# A nanobody against the Fe-S cluster assembly protein HesB

The starting design is a 125-residue nanobody that sits on HesB from Microbispora mainly through its CDR3 loop. Every structure and outcome here is a computed view of the interface, not a laboratory measurement.

Target sequence: MLTLTDRAVQAIRDLMVGEYLPKRAGLRISALPGEAAGLEFSLVSAPSPGDEVLDRSDVRVFLEPEAAGLLRDRTLDVHTGPGGRPTFQFTPES

Starting design: QVQLVESGGGLVQAGGSLRLSCAASGRTDSIKVMGWFRQAPGKEREFVAAIRWTDGSTYYADSVKGRFTISRDNAKNTVYLQMNSLKPEDTAVYYCAASDYMISLVPREEFYQYWGQGTQVTVSS

A model of the two together, with the target as the first chain:
């Protein structure tokens, strides 16, 4: 199961505030078709059927089933980017 | 890890043109998106343009549409930003950025893991 750090949860919360999305919205992570271990991030208004849902307070992450398998031993974290800005990253790296 | 090096910045008069380059090196086979952000003094960093590596689709901030063109060199892991009809408002430090992940919210800097040091573009009146 994908683990979310407190920093990742906070970064997702901040991201969602700027987007005027419904309360069921979340960050969706999906597998890229035809790309081994490739992943896509999107913001969606609701989970798709079959998505794994990770609930952390007011933050939701939705995992497409194939992505859930790729991420089962990973952590979604945030690292400090240029200018002190948060940047999403999975750990450990592939 | 990925390293990004920008080049091509400089001083140009309004109405002129400039071409920025960004070369990626290191473990570049995972890169899915490359693009450009800019920051003027005293302002927040803003999205300029990006190109998705997988399908070549491009994205532009409204403020640069029709004037700037992003392109890539398949053989060199390099992106270019052709900037035409430059205005004093385009004056900024331009940063190259790259992501290991495909991104539907291309303008959001939180999804870019790799950044260059920036190159100064100054557009005089």
């Amino acid at each position: 199961m994908l683990t979310l750090t407190d920093r990742a949860v906070q970064a997702i919360r901040d991201l969602m505030v700027g987007e005027y999305l419904p309360k069921r919205a979340g960050l969706r992570i999906s597998a890229l078709p035809g790309e081994a271990a490739g992943l896509e991030f999107s913001l969606v208004s609701a989970p798709s059927p079959g998505d794994e849902v990770l609930d952390r307070s007011d933050v939701r992450v939705f995992l497409e089933p194939e992505a859930a398998g790729l991420l089962r031993d990973r952590t979604l974290d945030v690292h400090t980017g240029p200018g002190g800005r948060p940047t999403f990253q999975f750990t450990p790296e592939s | 890890q990925v390293q990004l090096v920008e080049s091509g910045g400089g001083l140009v008069q309004a109405g002129g043109s400039l071409r920025l380059s960004c070369a990626a090196s290191g473990r570049t086979d995972s890169i899915k998106v490359m693009g450009w952000f800019r920051q003027a003094p005293g302002k927040e960093r803003e999205f300029v343009a990006a190109i998705r590596w997988t399908d070549g689709s491009t994205y532009y901030a409204d403020s640069v549409k029709g004037r700037f063109t992003i392109s890539r060199d398949n053989a060199k892991n390099t992106v270019y930003l052709q900037m035409n009809s430059l205005k004093p408002e385009d004056t900024a430090v331009y940063y190259c950025a790259a992501s290991d992940y495909m991104i539907s919210l291309v303008p959001r800097e939180e999804f870019y893991q790799y950044w260059g040091q920036g190159t100064q573009v100054t557009v005089s009146s």

Numbering runs sequentially along each chain, without an antibody scheme. CDR3 makes backbone hydrogen bonds to target strand residues L39, F41 and F88, while binder Y101 and F111 rest on hydrophobic side chains. Binder K32, R108 and E109 form salt bridges with target E35, E19 and R85, respectively. Each variant is built on the current lead, initially this design, and compared with it.

## CDR3 over target F41, F88 and F90

In R52E+Y101H, the original CDR2 arginine grazes target E40, and the CDR3 tyrosine lies against target F41 and F90. The variant is predicted to reduce affinity. H101 keeps those partners and adds target L39, while E52 has no steady contact. A more polar ring on a hydrophobic patch could be responsible, as could an acid near target E40.

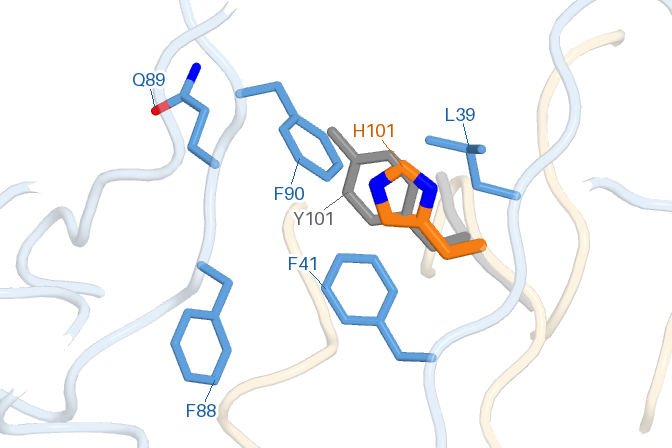
Y101H beside target L39, F41 and F90, with the old side chain gray, the new one orange and target residues blue. Dashes in these pictures mark polar contacts in a single prediction; the text counts only contacts that most of the models share.

Y101L+R108M replaces the same tyrosine and the arginine that touches target L15 and pairs with target E19. The predicted outcome is a large loss. No reliable pose emerges, so the cost of removing the ring cannot be separated from that of removing the charge.

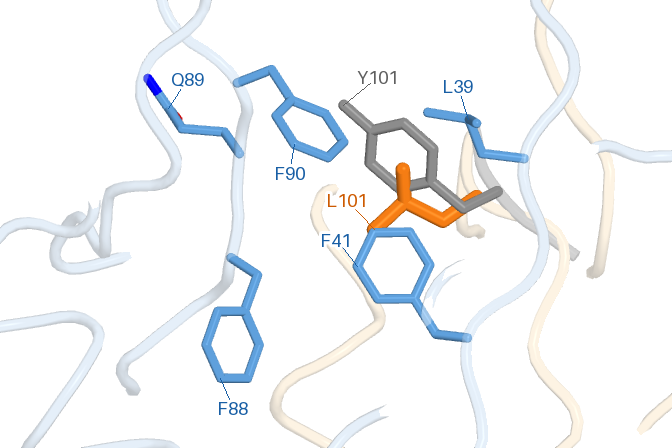
Y101L with target L39, F41 and F90.

Y101F+E110V pairs another substitution of that tyrosine with one at the glutamate that rests on target F88 and bonds to its backbone. We'd expect stronger binding, and this becomes the current lead. F101 keeps the tyrosine's partners, while V110 retains the glutamate's contacts and adds target T87. Shedding a hydroxyl and a charge plausibly suits these hydrophobic surroundings, though neither substitution is tested alone.

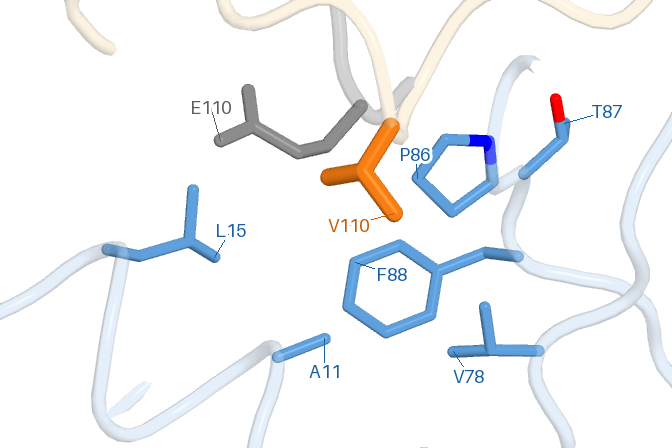
E110V with target L15, T87 and F88.

F101L+V106N+F111Y alters the ring on target F41 and F90, a valine grazing target E19, and the ring on target L15, F41 and F88. Predicted affinity is greatly diminished. The model finds no convincing pose, perhaps because both aromatic anchors are disturbed at once.

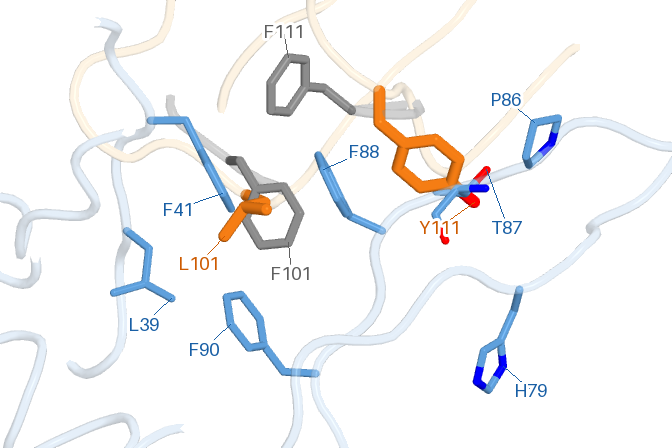
F111Y and F101L, overlaid on the earlier design's pose, with target F41, F88 and F90.

## The charged rim

K32R+I103V+E109W changes the CDR1 lysine touching target L32 and E35, an isoleucine brushing target F41, and a glutamate now only skimming target R85 and P86. The modelled grip loosens sharply. R32 keeps the salt bridge to target E35, V103 still brushes target F41, and W109 lies against target R85. However, the pose shifts and binder S104 loses a hydrogen bond to target E40. The bulky tryptophan may be pushing the loop aside.

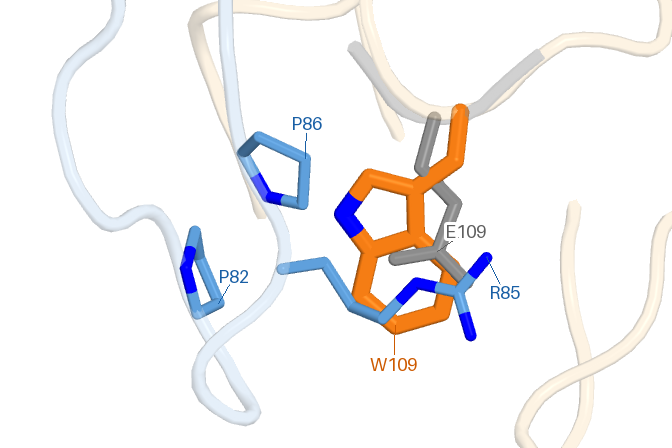
E109W with target P82, R85 and P86.

## Along the target's strands

F101Y+S104G+F111Y adds hydroxyls to both rings flanking target F41. It also trims the serine that hydrogen-bonds to target E40 and the F41 backbone and touches target S42. Computed affinity is far down. Both tyrosines keep their partners, but G104 retains only the backbone bond. Losing the serine side chain or placing hydroxyls among hydrophobic residues could explain the drop.

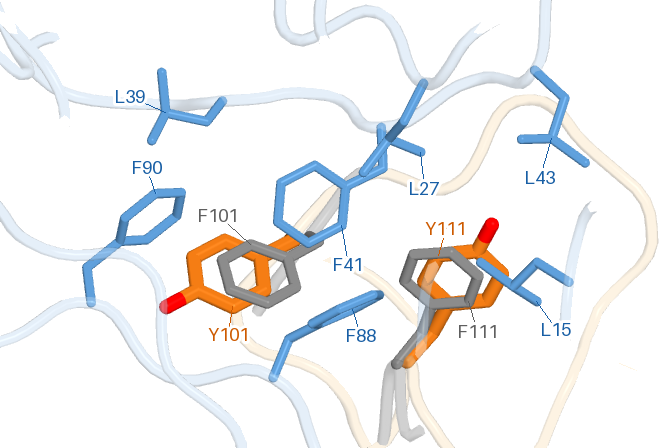
F111Y and F101Y with target L15, F41, F88 and F90.

F101L+L105I+Y112D replaces the ring on target F41 and F90, the leucine against target F41, S42 and L43, and a tyrosine with a backbone hydrogen bond to target T87. This is predicted to be strongly affinity-reducing. No pose is dependable, a recurring result with L101 that suggests the position needs a ring.

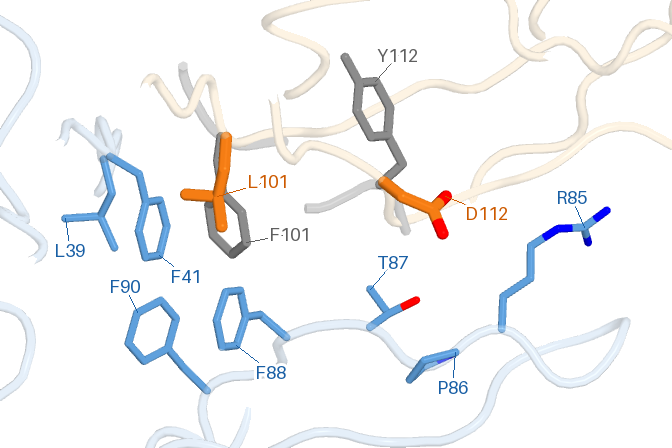
F101L and Y112D, superimposed on the earlier design's pose, with target F41, T87 and F90.

S104R+L105I+R108A changes the serine bonded to target E40, its neighboring leucine, and the arginine engaging target L15 and E19. The predicted outcome is a loss. R104 lies along target E40 and S42 without the serine's bond to E40, I105 misses target F41, and A108 scarcely reaches target L15. These small subtractions probably add up.

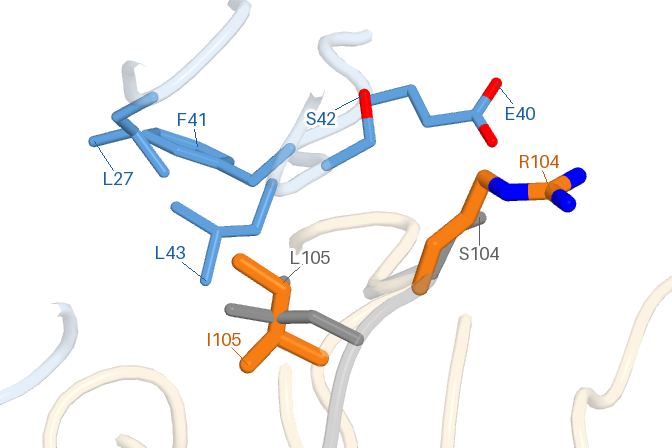
S104R and L105I with target E40, F41, S42 and L43.

In M102K+F111V+Q113F, the original methionine touches target L32 and E40 and bonds to the L39 and F41 backbone. The phenylalanine sits on target L15, F41 and F88, and the glutamine on target T87. We'd expect much weaker binding. With no trustworthy pose the cause is uncertain, though valine may be too small to replace the ring.

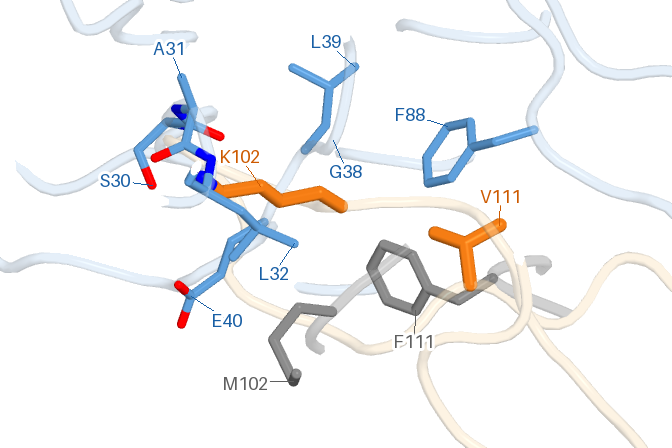
M102K and F111V, laid onto the earlier design's pose, with target L32, E40 and F88.

F101L+S104M+F111L exchanges both rings around target F41 and the serine bonded to target E40. Predicted affinity falls steeply, and the model cannot settle on a pose. Leucine is hydrophobic, but it may be a poor substitute for a broad, flat ring.

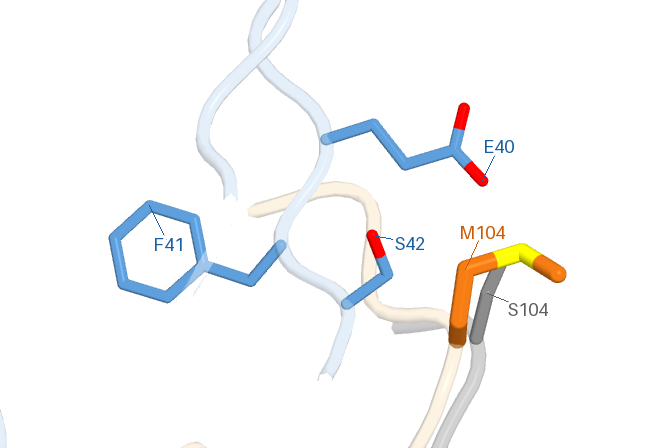
S104M with target E40, F41 and S42.

## Beside target L15

L105I+V110K alters the leucine on target F41, S42 and L43 and the valine on target T87 and F88. The modelled grip loosens greatly, and no credible pose remains. An earlier variant carrying I105 still found one, so suspicion falls on the lysine's charge in a hydrophobic spot.

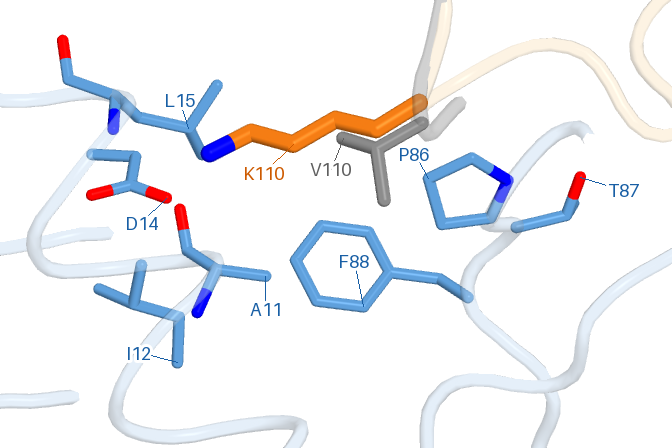
V110K, placed on the earlier design's pose, with target A11, L15 and F88.

L105F+R108Y replaces that leucine again, along with the arginine on target L15 and E19. Computed affinity is flat, and the current lead stays. F105 makes no steady contact, while Y108 touches both of the arginine's partners and hydrogen-bonds to target E19. The salt bridge appears dispensable, although the substitutions might offset each other.

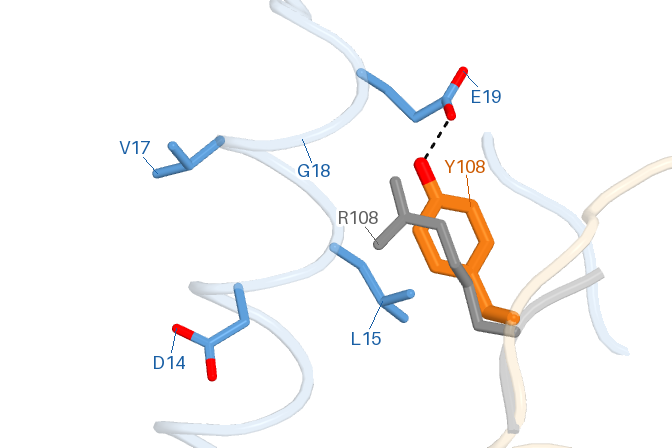
R108Y with target L15, V17 and E19.

## Around target L39 and E40

W53T+M102G+Y112F changes a CDR2 tryptophan grazing target E35, the methionine on target L32 and E40, and the tyrosine bonded to target T87. The variant is predicted to enhance affinity and becomes the current lead. T53 has no steady contact, while G102 and F112 preserve their backbone hydrogen bonds. The contacts do not explain the gain, though they suggest the methionine side chain is unnecessary.

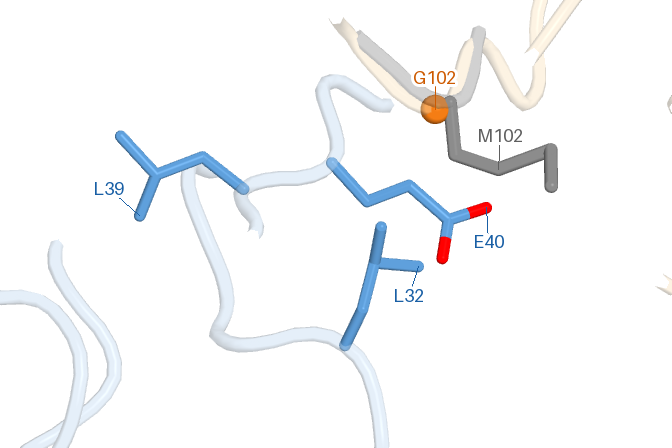
M102G with target L32, L39 and E40.

D100H+V106Y replaces an aspartate that just reaches target L39 and a valine that now has no steady contact. The predicted outcome is a gain, and both substitutions carry forward. Neither new residue adds a contact, and binder R108 loses a hydrogen bond to the target L15 backbone, so the contacts leave this result unexplained.

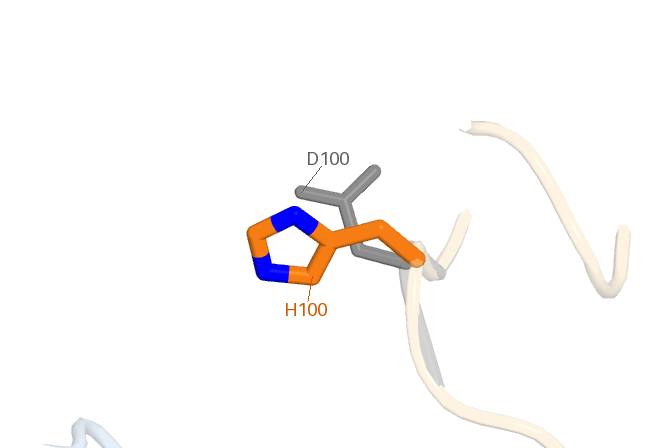
D100H, with no target residue close enough to draw.

I103T+S104A alters an isoleucine skimming target E40 and F41 and the serine that bonds to both. We'd expect far weaker binding. T103 stays marginal, while A104 loses all steady contact, including the backbone bond. The serine hydroxyl may help hold this stretch against the strand.

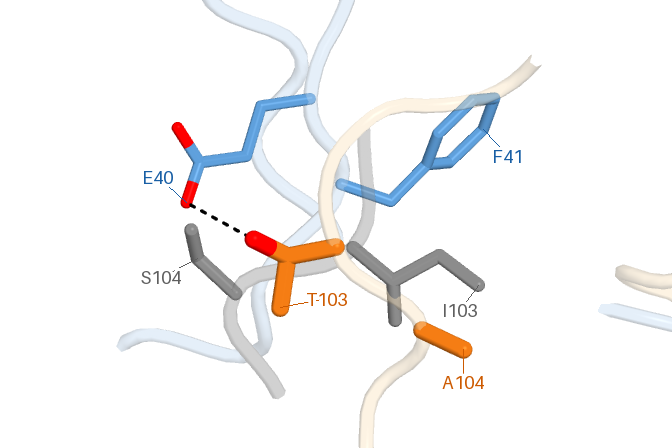
S104A and I103T, with the old binder laid onto the new pose, beside target E40 and F41.

## The strand at target T87 and F88

G102M+V110E+F112Y restores starting residues in place of the glycine bonded to target L39 and F41, the valine on target T87 and F88, and the phenylalanine bonded to target T87. Predicted affinity is greatly diminished. M102 regains its side-chain contacts, but E110 trades target T87 for P86, Y112 loses the backbone bond, and binder R52 loses a salt bridge to target E40. A poorer fit along this strand is one plausible cause.

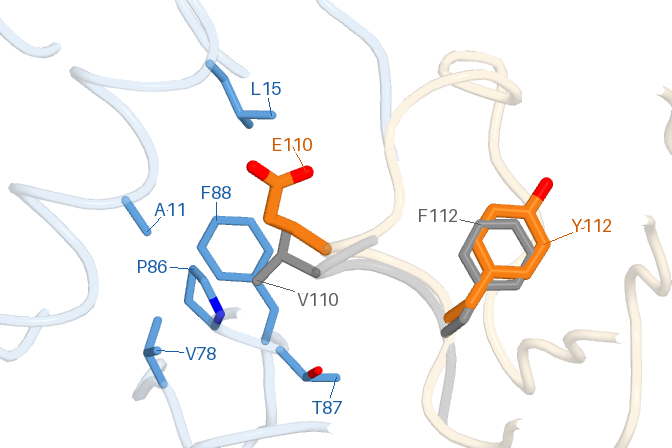
V110E and F112Y with target P86, T87 and F88.

T54S+V110A changes a CDR2 threonine without steady contacts and the valine on target T87 and F88. The modelled grip loosens markedly. S54 stays off the target, while A110 keeps target F88 but loses T87. Alanine probably underfills the site, although an indirect effect of S54 remains possible.

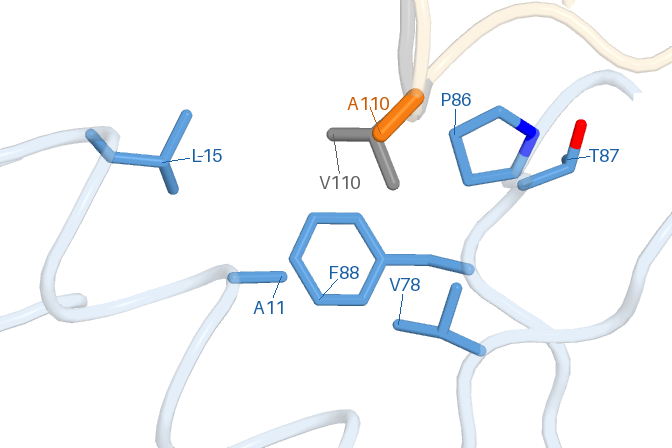
V110A with target L15, T87 and F88.

## The whole interface

The best design carries W53T+D100H+Y101F+M102G+V106Y+E110V+Y112F. It is predicted to bind far better than the start, with a confidently modelled interface.

Final design: QVQLVESGGGLVQAGGSLRLSCAASGRTDSIKVMGWFRQAPGKEREFVAAIRTTDGSTYYADSVKGRFTISRDNAKNTVYLQMNSLKPEDTAVYYCAASHFGISLYPREVFFQYWGQGTQVTVSS

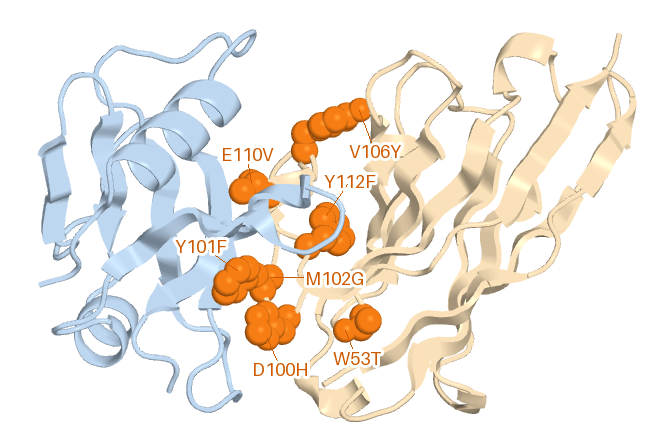
The final complex, with the target pale blue, the binder pale orange and side chains differing from the start as orange spheres.

The predictions favor a CDR3 that hydrogen-bonds to the target's strands through the backbone of binder positions 102, 104, 110 and 112. They favor phenylalanine at 101 and 111 to cover target L15, F41, F88 and F90, serine at 104 to engage target E40, and valine at 110 against target T87 and F88. Glycine suffices at 102, and 108 appears to accept arginine or tyrosine. At the rim, binder K32 and R52 pair with target E35 and E40.

The predictions argue against aliphatic residues at 101 or 111, tyrosine at 111, replacing the serine at 104, and a charged or smaller side chain at 110. Because substitutions always come in groups, each of these preferences is an inference from the pattern across variants.